The target was a MORN repeat variant from Flavobacteriaceae, possibly a single domain of a larger protein. Its site was made mostly of beta strands, with aromatic and acidic side chains and a few flanking loops.

The target sequence: MKNLILLIVLMQFGKGFSQKEPPIPTIWISPIDIYIKTEAGIKTYYKKRNKKKLNSKYAIFLERTIPTDTPIKDYYEYIVEEGIFKHGYKLGLWKTTYENKLVKTENYNNGLMVGHYRVFNTNGDVLYKTTFGPQGNGKYKDYYYTTGTLKEEGNYENGKKQDEWCRFDEKGDLVETLHYNEGMPKKE

The starting minibinder, 64 residues long: MIVEINGEWHEADLEGLRFILMRLTEAEVRIYEDENSPILYKATVRKEGGRLKSVELERVEEED

Co-folded model of the target and the binder:
Amino acid sequence: MKNLILLIVLMQFGKGFSQKEPPIPTIWISPIDIYIKTEAGIKTYYKKRNKKKLNSKYAIFLERTIPTDTPIKDYYEYIVEEGIFKHGYKLGLWKTTYENKLVKTENYNNGLMVGHYRVFNTNGDVLYKTTFGPQGNGKYKDYYYTTGTLKEEGNYENGKKQDEWCRFDEKGDLVETLHYNEGMPKKE
Amino acid sequence: MIVEINGEWHEADLEGLRFILMRLTEAEVRIYEDENSPILYKATVRKEGGRLKSVELERVEEED
């Protein structure tokens, strides 16, 4: 009955004597509260509740249930994507963490992937790096966070998927090939 | 809600706060439930096998 008392940790806080406007917070949001529109290969992000374009610093959090061989699902994956939105577009550096370990960095110019792109395994090793051109040209590769194996690869041209795109399972087997022209799948 | 954690400001609900705290081992947390009256907590995060088991918040008295 008395063992439920909260423990007190001594902490020292000081408020600054200058009372300026508080810093703009990072806004934490679930993907289920986001609506995405894609036009000409560019994604625009909206908050579902009020249909306003996302603007400011965001952290998008996703919890996934990990399948197990047991009837009890005691394990969850925690994925966080964070960066800045401006006018509903990703801008600047975006980071993805898996279980609090950095697994991806991306750079955006108004929704267009540009500049440095890197993927890491959970040990911090670089699995892939490249530099996208200012018009969103480059070779894309993505990996499974759990195994570090190739998940998807293909080329972007002018920010749109182009030519052959391959998707793999976690064992490394090719499971899908699609052919794109200006972001649209072609029938072969 | 608005929270300040280790000098950083966040806007989150309770689920979002859980994700913030998963990144930490221990944290000082100010929770602003209204604009002017933060409640101070110490957060302790417990993990087993790299997986989150619990987040415990202990209320601490604010000192000026």

The structures and effects described here all came from a model's calculations, and none was measured.

At the start, the binder's second strand paired with the target's backbone at Thr26 and Trp28. Its helix lay across the target's Trp28, Phe61, Glu63 and Tyr78, and its fifth strand reached the target's Tyr75. Each round altered the incumbent, the best design up to that point, and was judged against it.

Round one combined I20F, K42M and R51N. The binder's Ile20 had rested on the target's Trp28 and its Arg51 on the target's Tyr75, while Lys42 had no lasting partner. The variant was a poorer predicted binder, and the starting design stayed. The model could not place it with confidence. A bulkier residue at 20 or a shorter one at 51 might have disturbed the fit, but their effects could not be separated.

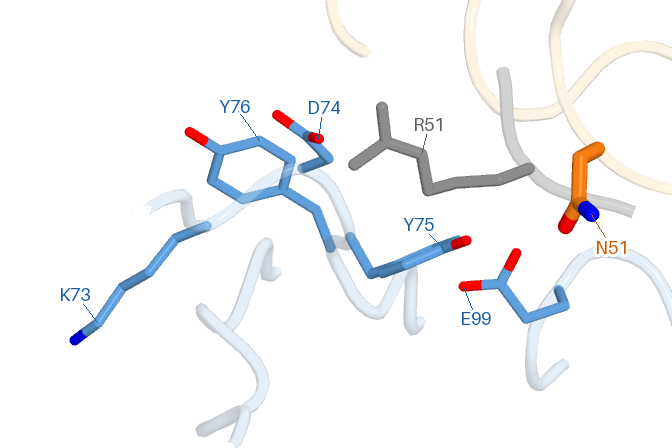
R51N, with the variant laid onto the earlier pose, shows the old side chain in gray, the new in orange, and target residues including Tyr75 and Glu99 in blue. Throughout, dashed lines are the polar contacts of just the one model drawn; the text follows the consensus of the predictions, so the two can differ.

Round two was H10A, in the second strand, where the histidine had both hydrogen bonded to and leaned on the target's Trp28. Predicted binding was essentially unchanged, and the substitution was not kept. Alanine only grazed the target. The binder shifted, its Arg23 trading a salt bridge with the target's Glu82 for a hydrogen bond to Asn100, so gains elsewhere may have offset the losses.

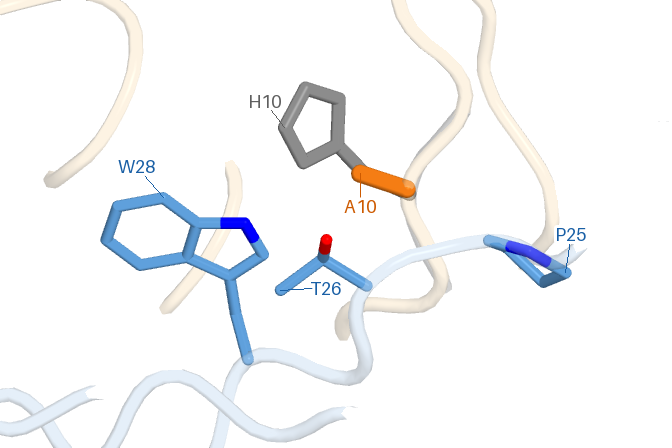
H10A beside the target's Pro25, Thr26 and Trp28, with the old binder laid onto the new pose.

Round three made A12L, at an alanine that also sat against the target's Trp28. It was predicted to impair binding and was dropped. No reliable arrangement of the complex emerged. Perhaps the paired strands left too little room beside the indole ring for anything as large as leucine.

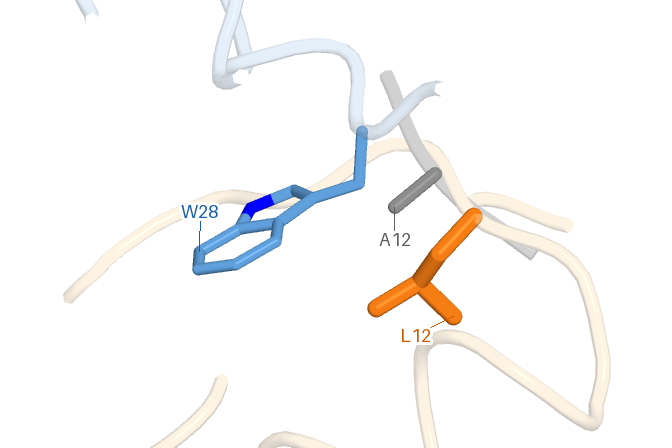
A12L next to the target's Trp28.

In round four, T25D replaced a binder loop threonine that made no regular contact with the target. This design came out ahead in the prediction and became the incumbent. The binder settled into a different position, yet the aspartate had no steady partner either, so the contacts did not explain the gain.

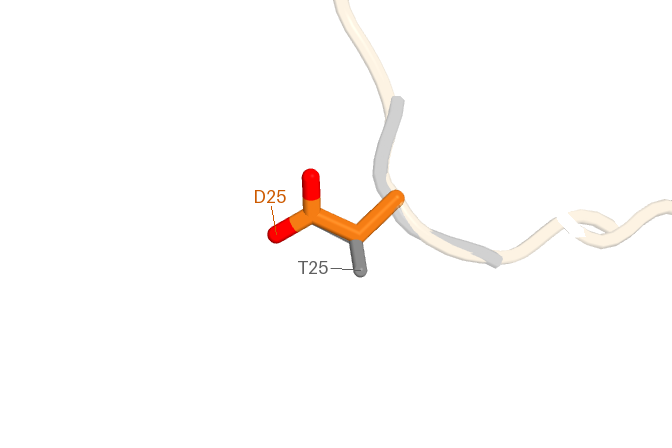
T25D, with the old binder laid onto the new pose and no target residue near enough to draw.

Round five brought together E11D, E35L and N36D. The binder's Glu11 had lain against the target's Pro25 and Ile27 and made backbone hydrogen bonds with Thr26 and Trp28. Out in a loop, Glu35 had no consistent contact and Asn36 just brushed the target's Gln12. The prediction stayed about level, and the incumbent held. Asp11 kept the same contacts, as might be expected when pairing runs through the backbone. Neither new loop residue engaged the target, though in a shifted pose the binder's Arg51 reached the target's Tyr76.

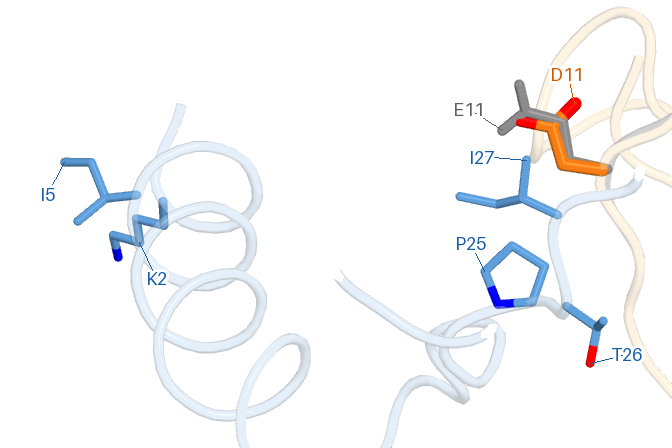
E11D among the target's Pro25, Thr26 and Ile27.

Round six tried D13F, at a binder loop aspartate that only skimmed the target's Phe61. By the model, the variant was less likely to bind, and it was set aside. Its placement was uncertain. Two aromatic rings can pack well together, but this loop may have been better suited to a small, polar residue.

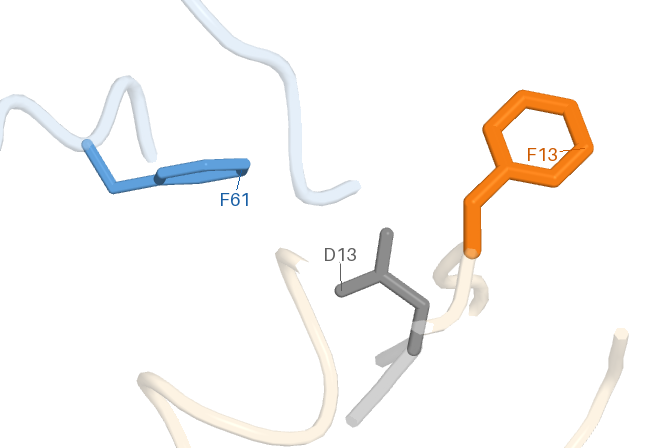
D13F near the target's Phe61.

Round seven joined W9V, E11Q and I20W. The binder's Trp9 had covered the target's Pro22, Pro23 and Pro25, and it shared the strand pairing with Glu11. Ile20 had been in contact with the target's Trp28. The design fell far behind in the prediction and was discarded. The model found no convincing complex. Less cover for the prolines and crowding at Trp28 were both plausible causes, but no single substitution could be blamed.

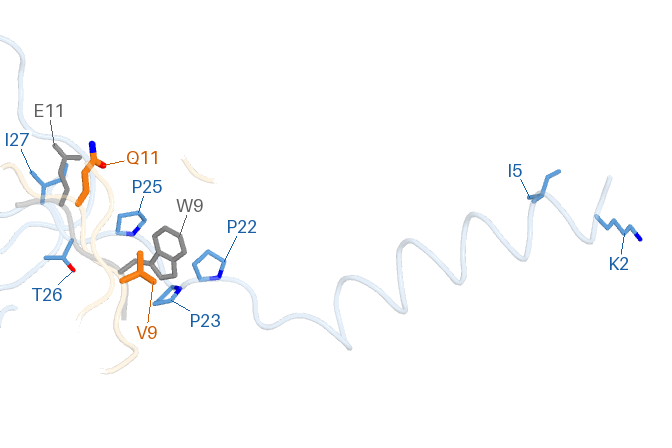
W9V and E11Q alongside the target's Pro22, Pro23, Pro25, Thr26 and Ile27.

Round eight was H10F, at the histidine that packed against and hydrogen bonded to the target's Trp28. The result was a poorer predicted binder, so histidine remained. The variant could not be docked with any certainty. Phenylalanine lacks the polar ring atoms for that hydrogen bond, but alanine had been tolerated without them, so the cause was unclear.

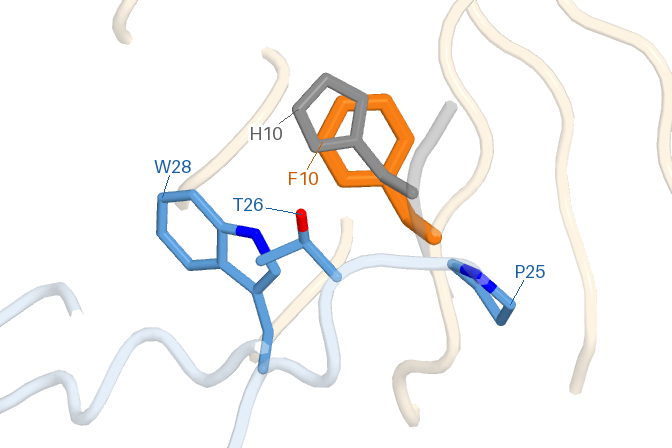
H10F by the target's Pro25, Thr26 and Trp28.

Round nine moved to the helix with F19V. The phenylalanine had spread across the target's Trp28, Phe61, Leu62, Glu63 and Tyr78. The substitution was predicted to improve binding, and it joined T25D in the incumbent. Valine still touched Trp28, Phe61 and Glu63. As the pose adjusted, the binder's Arg23 came to rest on the target's Tyr78, while its Arg18 lost a hydrogen bond to that tyrosine. A compact side chain probably let the helix sit more comfortably on a surface already full of rings.

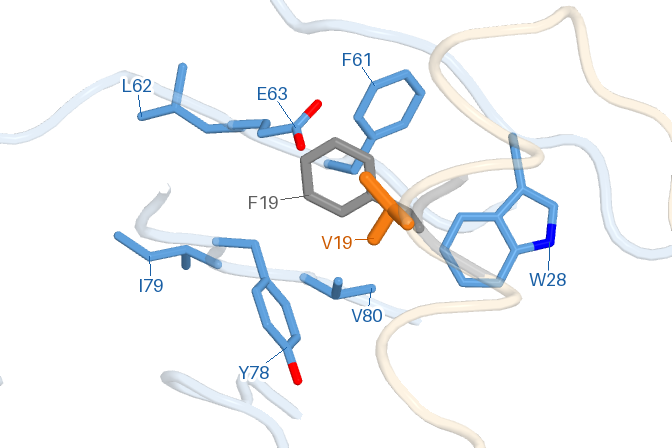
F19V amid the target's Trp28, Phe61, Glu63 and Tyr78.

Round ten made L52V in the fifth strand, where leucine had only fleeting contact with the target's Asp74 and Tyr76. This was a far better predicted binder, and it took over as the incumbent. Val52 formed a backbone hydrogen bond with the target's Tyr76 and nestled against Tyr76 and Tyr78, though the binder's Arg23 left Tyr78. Valine branches close to the backbone and favors strands, which may have helped establish a second stretch of strand pairing.

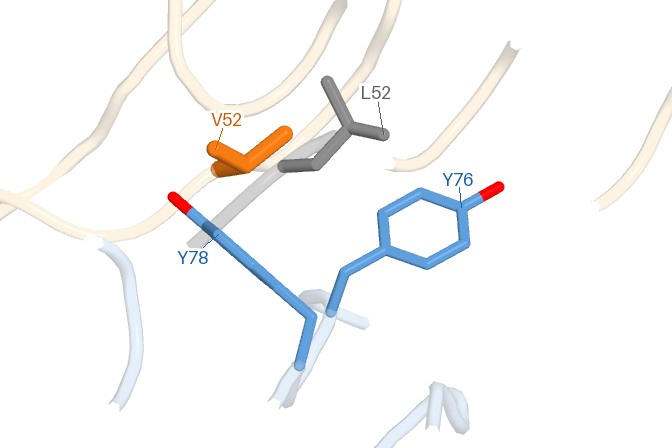
L52V with the target's Tyr76 and Tyr78, the old binder being laid onto the new pose.

Round eleven combined E15D, R51L and V52F. The binder's Glu15 had touched the target's Phe61, close to the like charge of Glu63. Arg51 by now lay on the target's Tyr75, hydrogen bonded to it and formed a salt bridge with Glu99, while Val52 paired with Tyr76. The model rated the variant much less likely to bind, and it was rejected. Asp15 behaved much as glutamate had. Leu51 and Phe52 still touched Tyr75 and Tyr76 respectively, but their polar links were gone, as were hydrogen bonds from the helix to the target's Tyr78 and Asn100. Those losses likely mattered, although this round could not divide the blame.

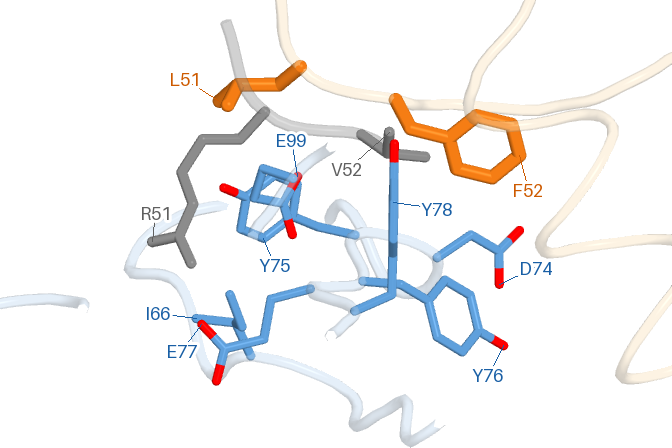
R51L and V52F facing the target's Tyr75, Tyr76, Tyr78 and Glu99.

Round twelve returned to H10F, now in a binder carrying Val19 and Val52, with the histidine still bonded to and packed against the target's Trp28. Predicted binding hardly moved, and the incumbent stayed. Phe10 lay on Trp28 without the hydrogen bond, and the binder's Ala12 lost touch with that ring. An interface improved elsewhere may have absorbed a substitution that the earlier design could not.

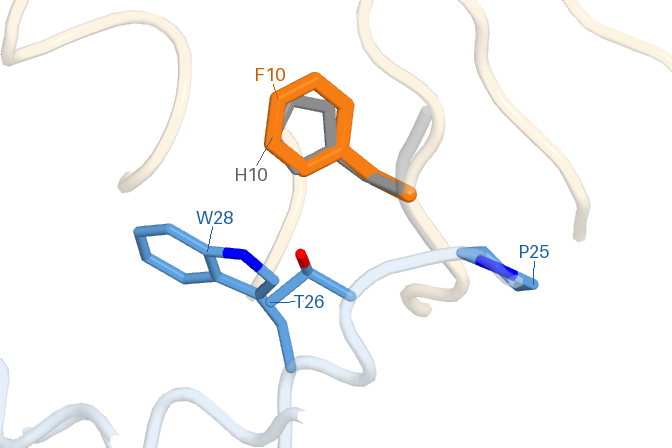
H10F in this later design, with the target's Pro25, Thr26 and Trp28.

Round thirteen tested W9L. The tryptophan had spanned the target's Pro22, Pro23 and Pro25 and made a backbone hydrogen bond to Thr26. The two designs finished about even in the prediction, and tryptophan was retained. Leucine reached only Pro25 among the prolines but preserved the backbone bond, suggesting that broad cover of the prolines was dispensable here.

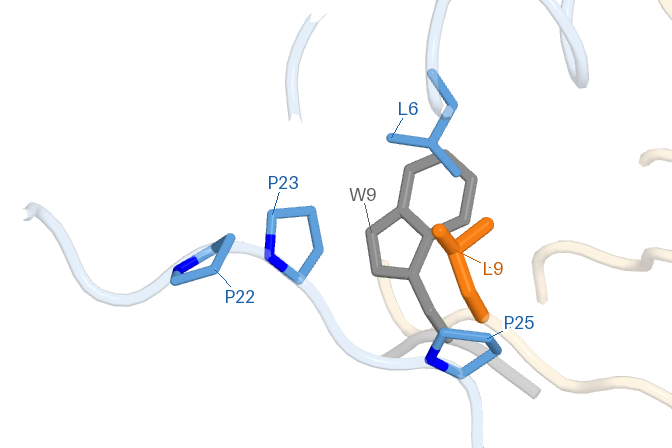
W9L beside the target's Pro22, Pro23 and Pro25.

In round fourteen, D13W replaced the loop aspartate at the fringe of the target's Phe61. The substitution was predicted to impair binding and went no further. Tryptophan found no stable contact with the target. As with phenylalanine, a large ring here may have cost the loop a favorable polar residue while offering nothing in return.

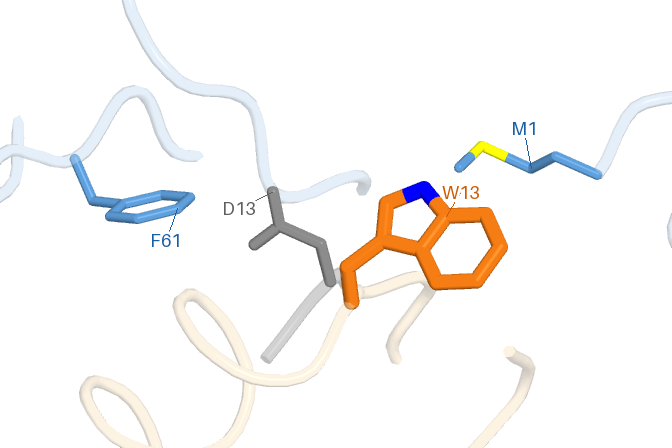
D13W with the target's Met1 and Phe61.

Round fifteen took R51L alone, replacing the arginine that held the target's Tyr75 and Glu99. It was a much poorer predicted binder, and arginine stayed. Leucine still lay against Tyr75, but the hydrogen bond and salt bridge vanished, and the neighboring Val52 lost its packing on the target's Tyr76 and Tyr78. Arginine can lay its long chain along a ring while its charged tip reaches an acid, and that dual role apparently secured this strand. This substitution alone could have accounted for much of the drop in round eleven.

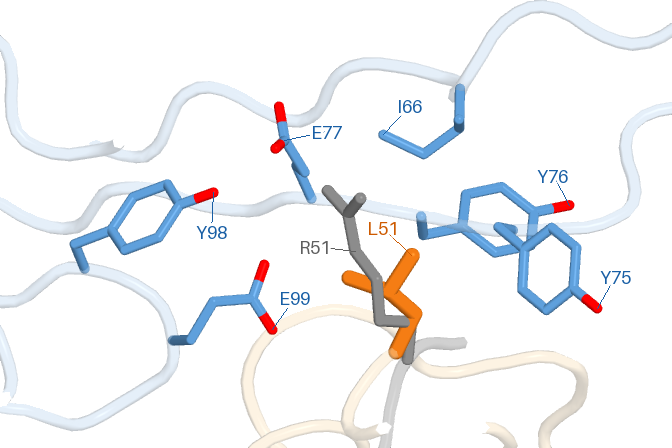
R51L near the target's Tyr75, Tyr98 and Glu99.

Round sixteen was I20L, at the helix isoleucine lying against the target's Trp28. It made no real difference to predicted binding and was not adopted. Leucine kept the same contact, so an aliphatic side chain of similar size seemed to serve equally well.

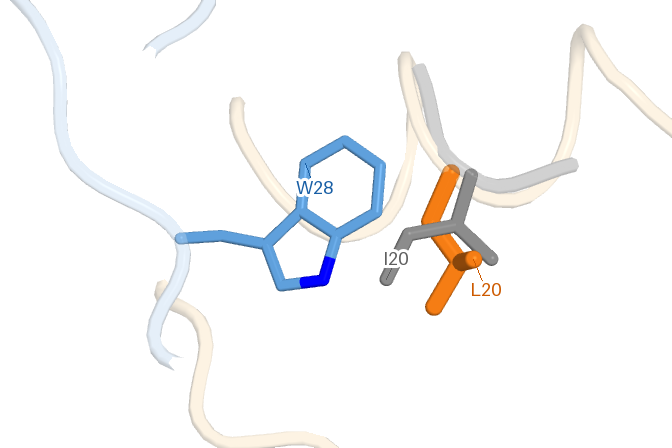
I20L against the target's Trp28.

Round seventeen combined I5V, E33T and K53F. The binder's Ile5 and Glu33 had no persistent target contacts, whereas Lys53 lay on the target's Tyr75 and hydrogen bonded to the backbone of Asp74. The variant came out ahead in the prediction, and all three substitutions entered the incumbent. Phe53 gave up the hydrogen bond and packed against the target's Lys73 and Tyr75, while Val52 lost its side-chain contact with Tyr76. Val5 and Thr33 stayed clear of the target. Trading a positive charge near Lys73 for a ring might have helped, but K53F was never tested alone.

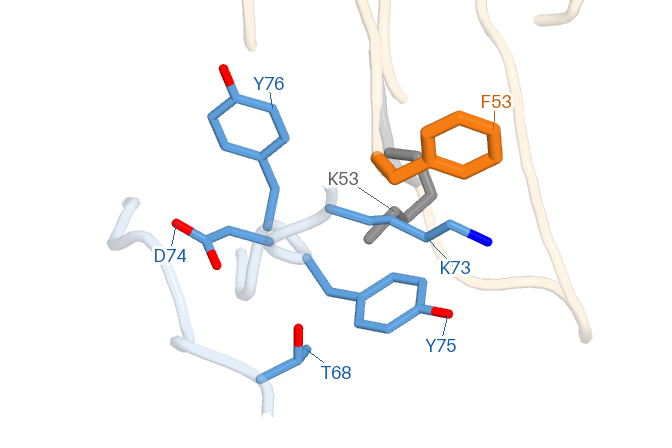
K53F among the target's Lys73, Asp74, Tyr75 and Tyr76.

That design was the best overall. It carried I5V, F19V, T25D, E33T, L52V and K53F, had a confidently modelled interface, and was a far better predicted binder than the start.

Its sequence: MIVEVNGEWHEADLEGLRVILMRLDEAEVRIYTDENSPILYKATVRKEGGRVFSVELERVEEED

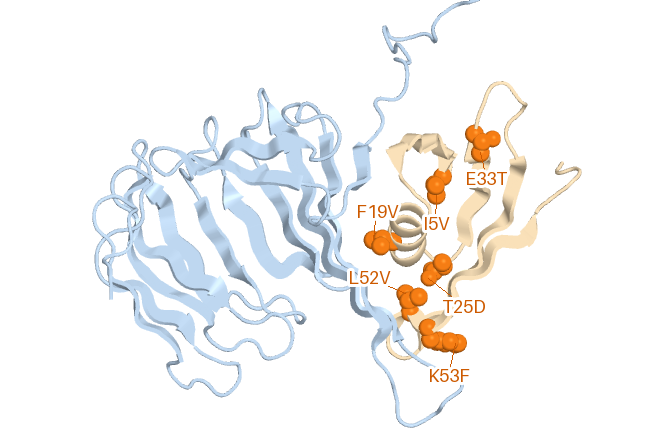
The final complex, with the target in pale blue, the binder in pale orange, and side chains that differ from the start as orange spheres.

What the predictions favored against this target was backbone pairing in two places, with a helix of compact hydrophobic side chains between them. Binder positions 9 and 11 paired with the target's Thr26 and Trp28, and allowed some freedom in their side chains. Around the target's Trp28, the model preferred alanine to leucine at 12 and valine to phenylalanine at 19, and accepted isoleucine or leucine at 20. The binder's Arg18 and Arg23 met the target's Glu63 and Glu82, although neither was varied.

The largest predicted effects of single substitutions lay in the fifth strand. There the model favored valine at 52, paired with the target's Tyr76, and arginine at 51, lying on Tyr75 and reaching Glu99. Phenylalanine at 53 fitted against the target's Lys73 and Tyr75, though its own contribution remained unproven, and aspartate at 25 was favored for no visible reason.

The predictions argued against losing the arginine at 51, enlarging position 12, and putting an aromatic ring at 13. Rings at 20 and 52 were also suspect, but appeared only alongside other substitutions. Although the site was rich in aromatic residues, extra bulk was seldom rewarded in the model, which tended to favor side chains small enough to let the backbones meet and charges placed opposite a partner.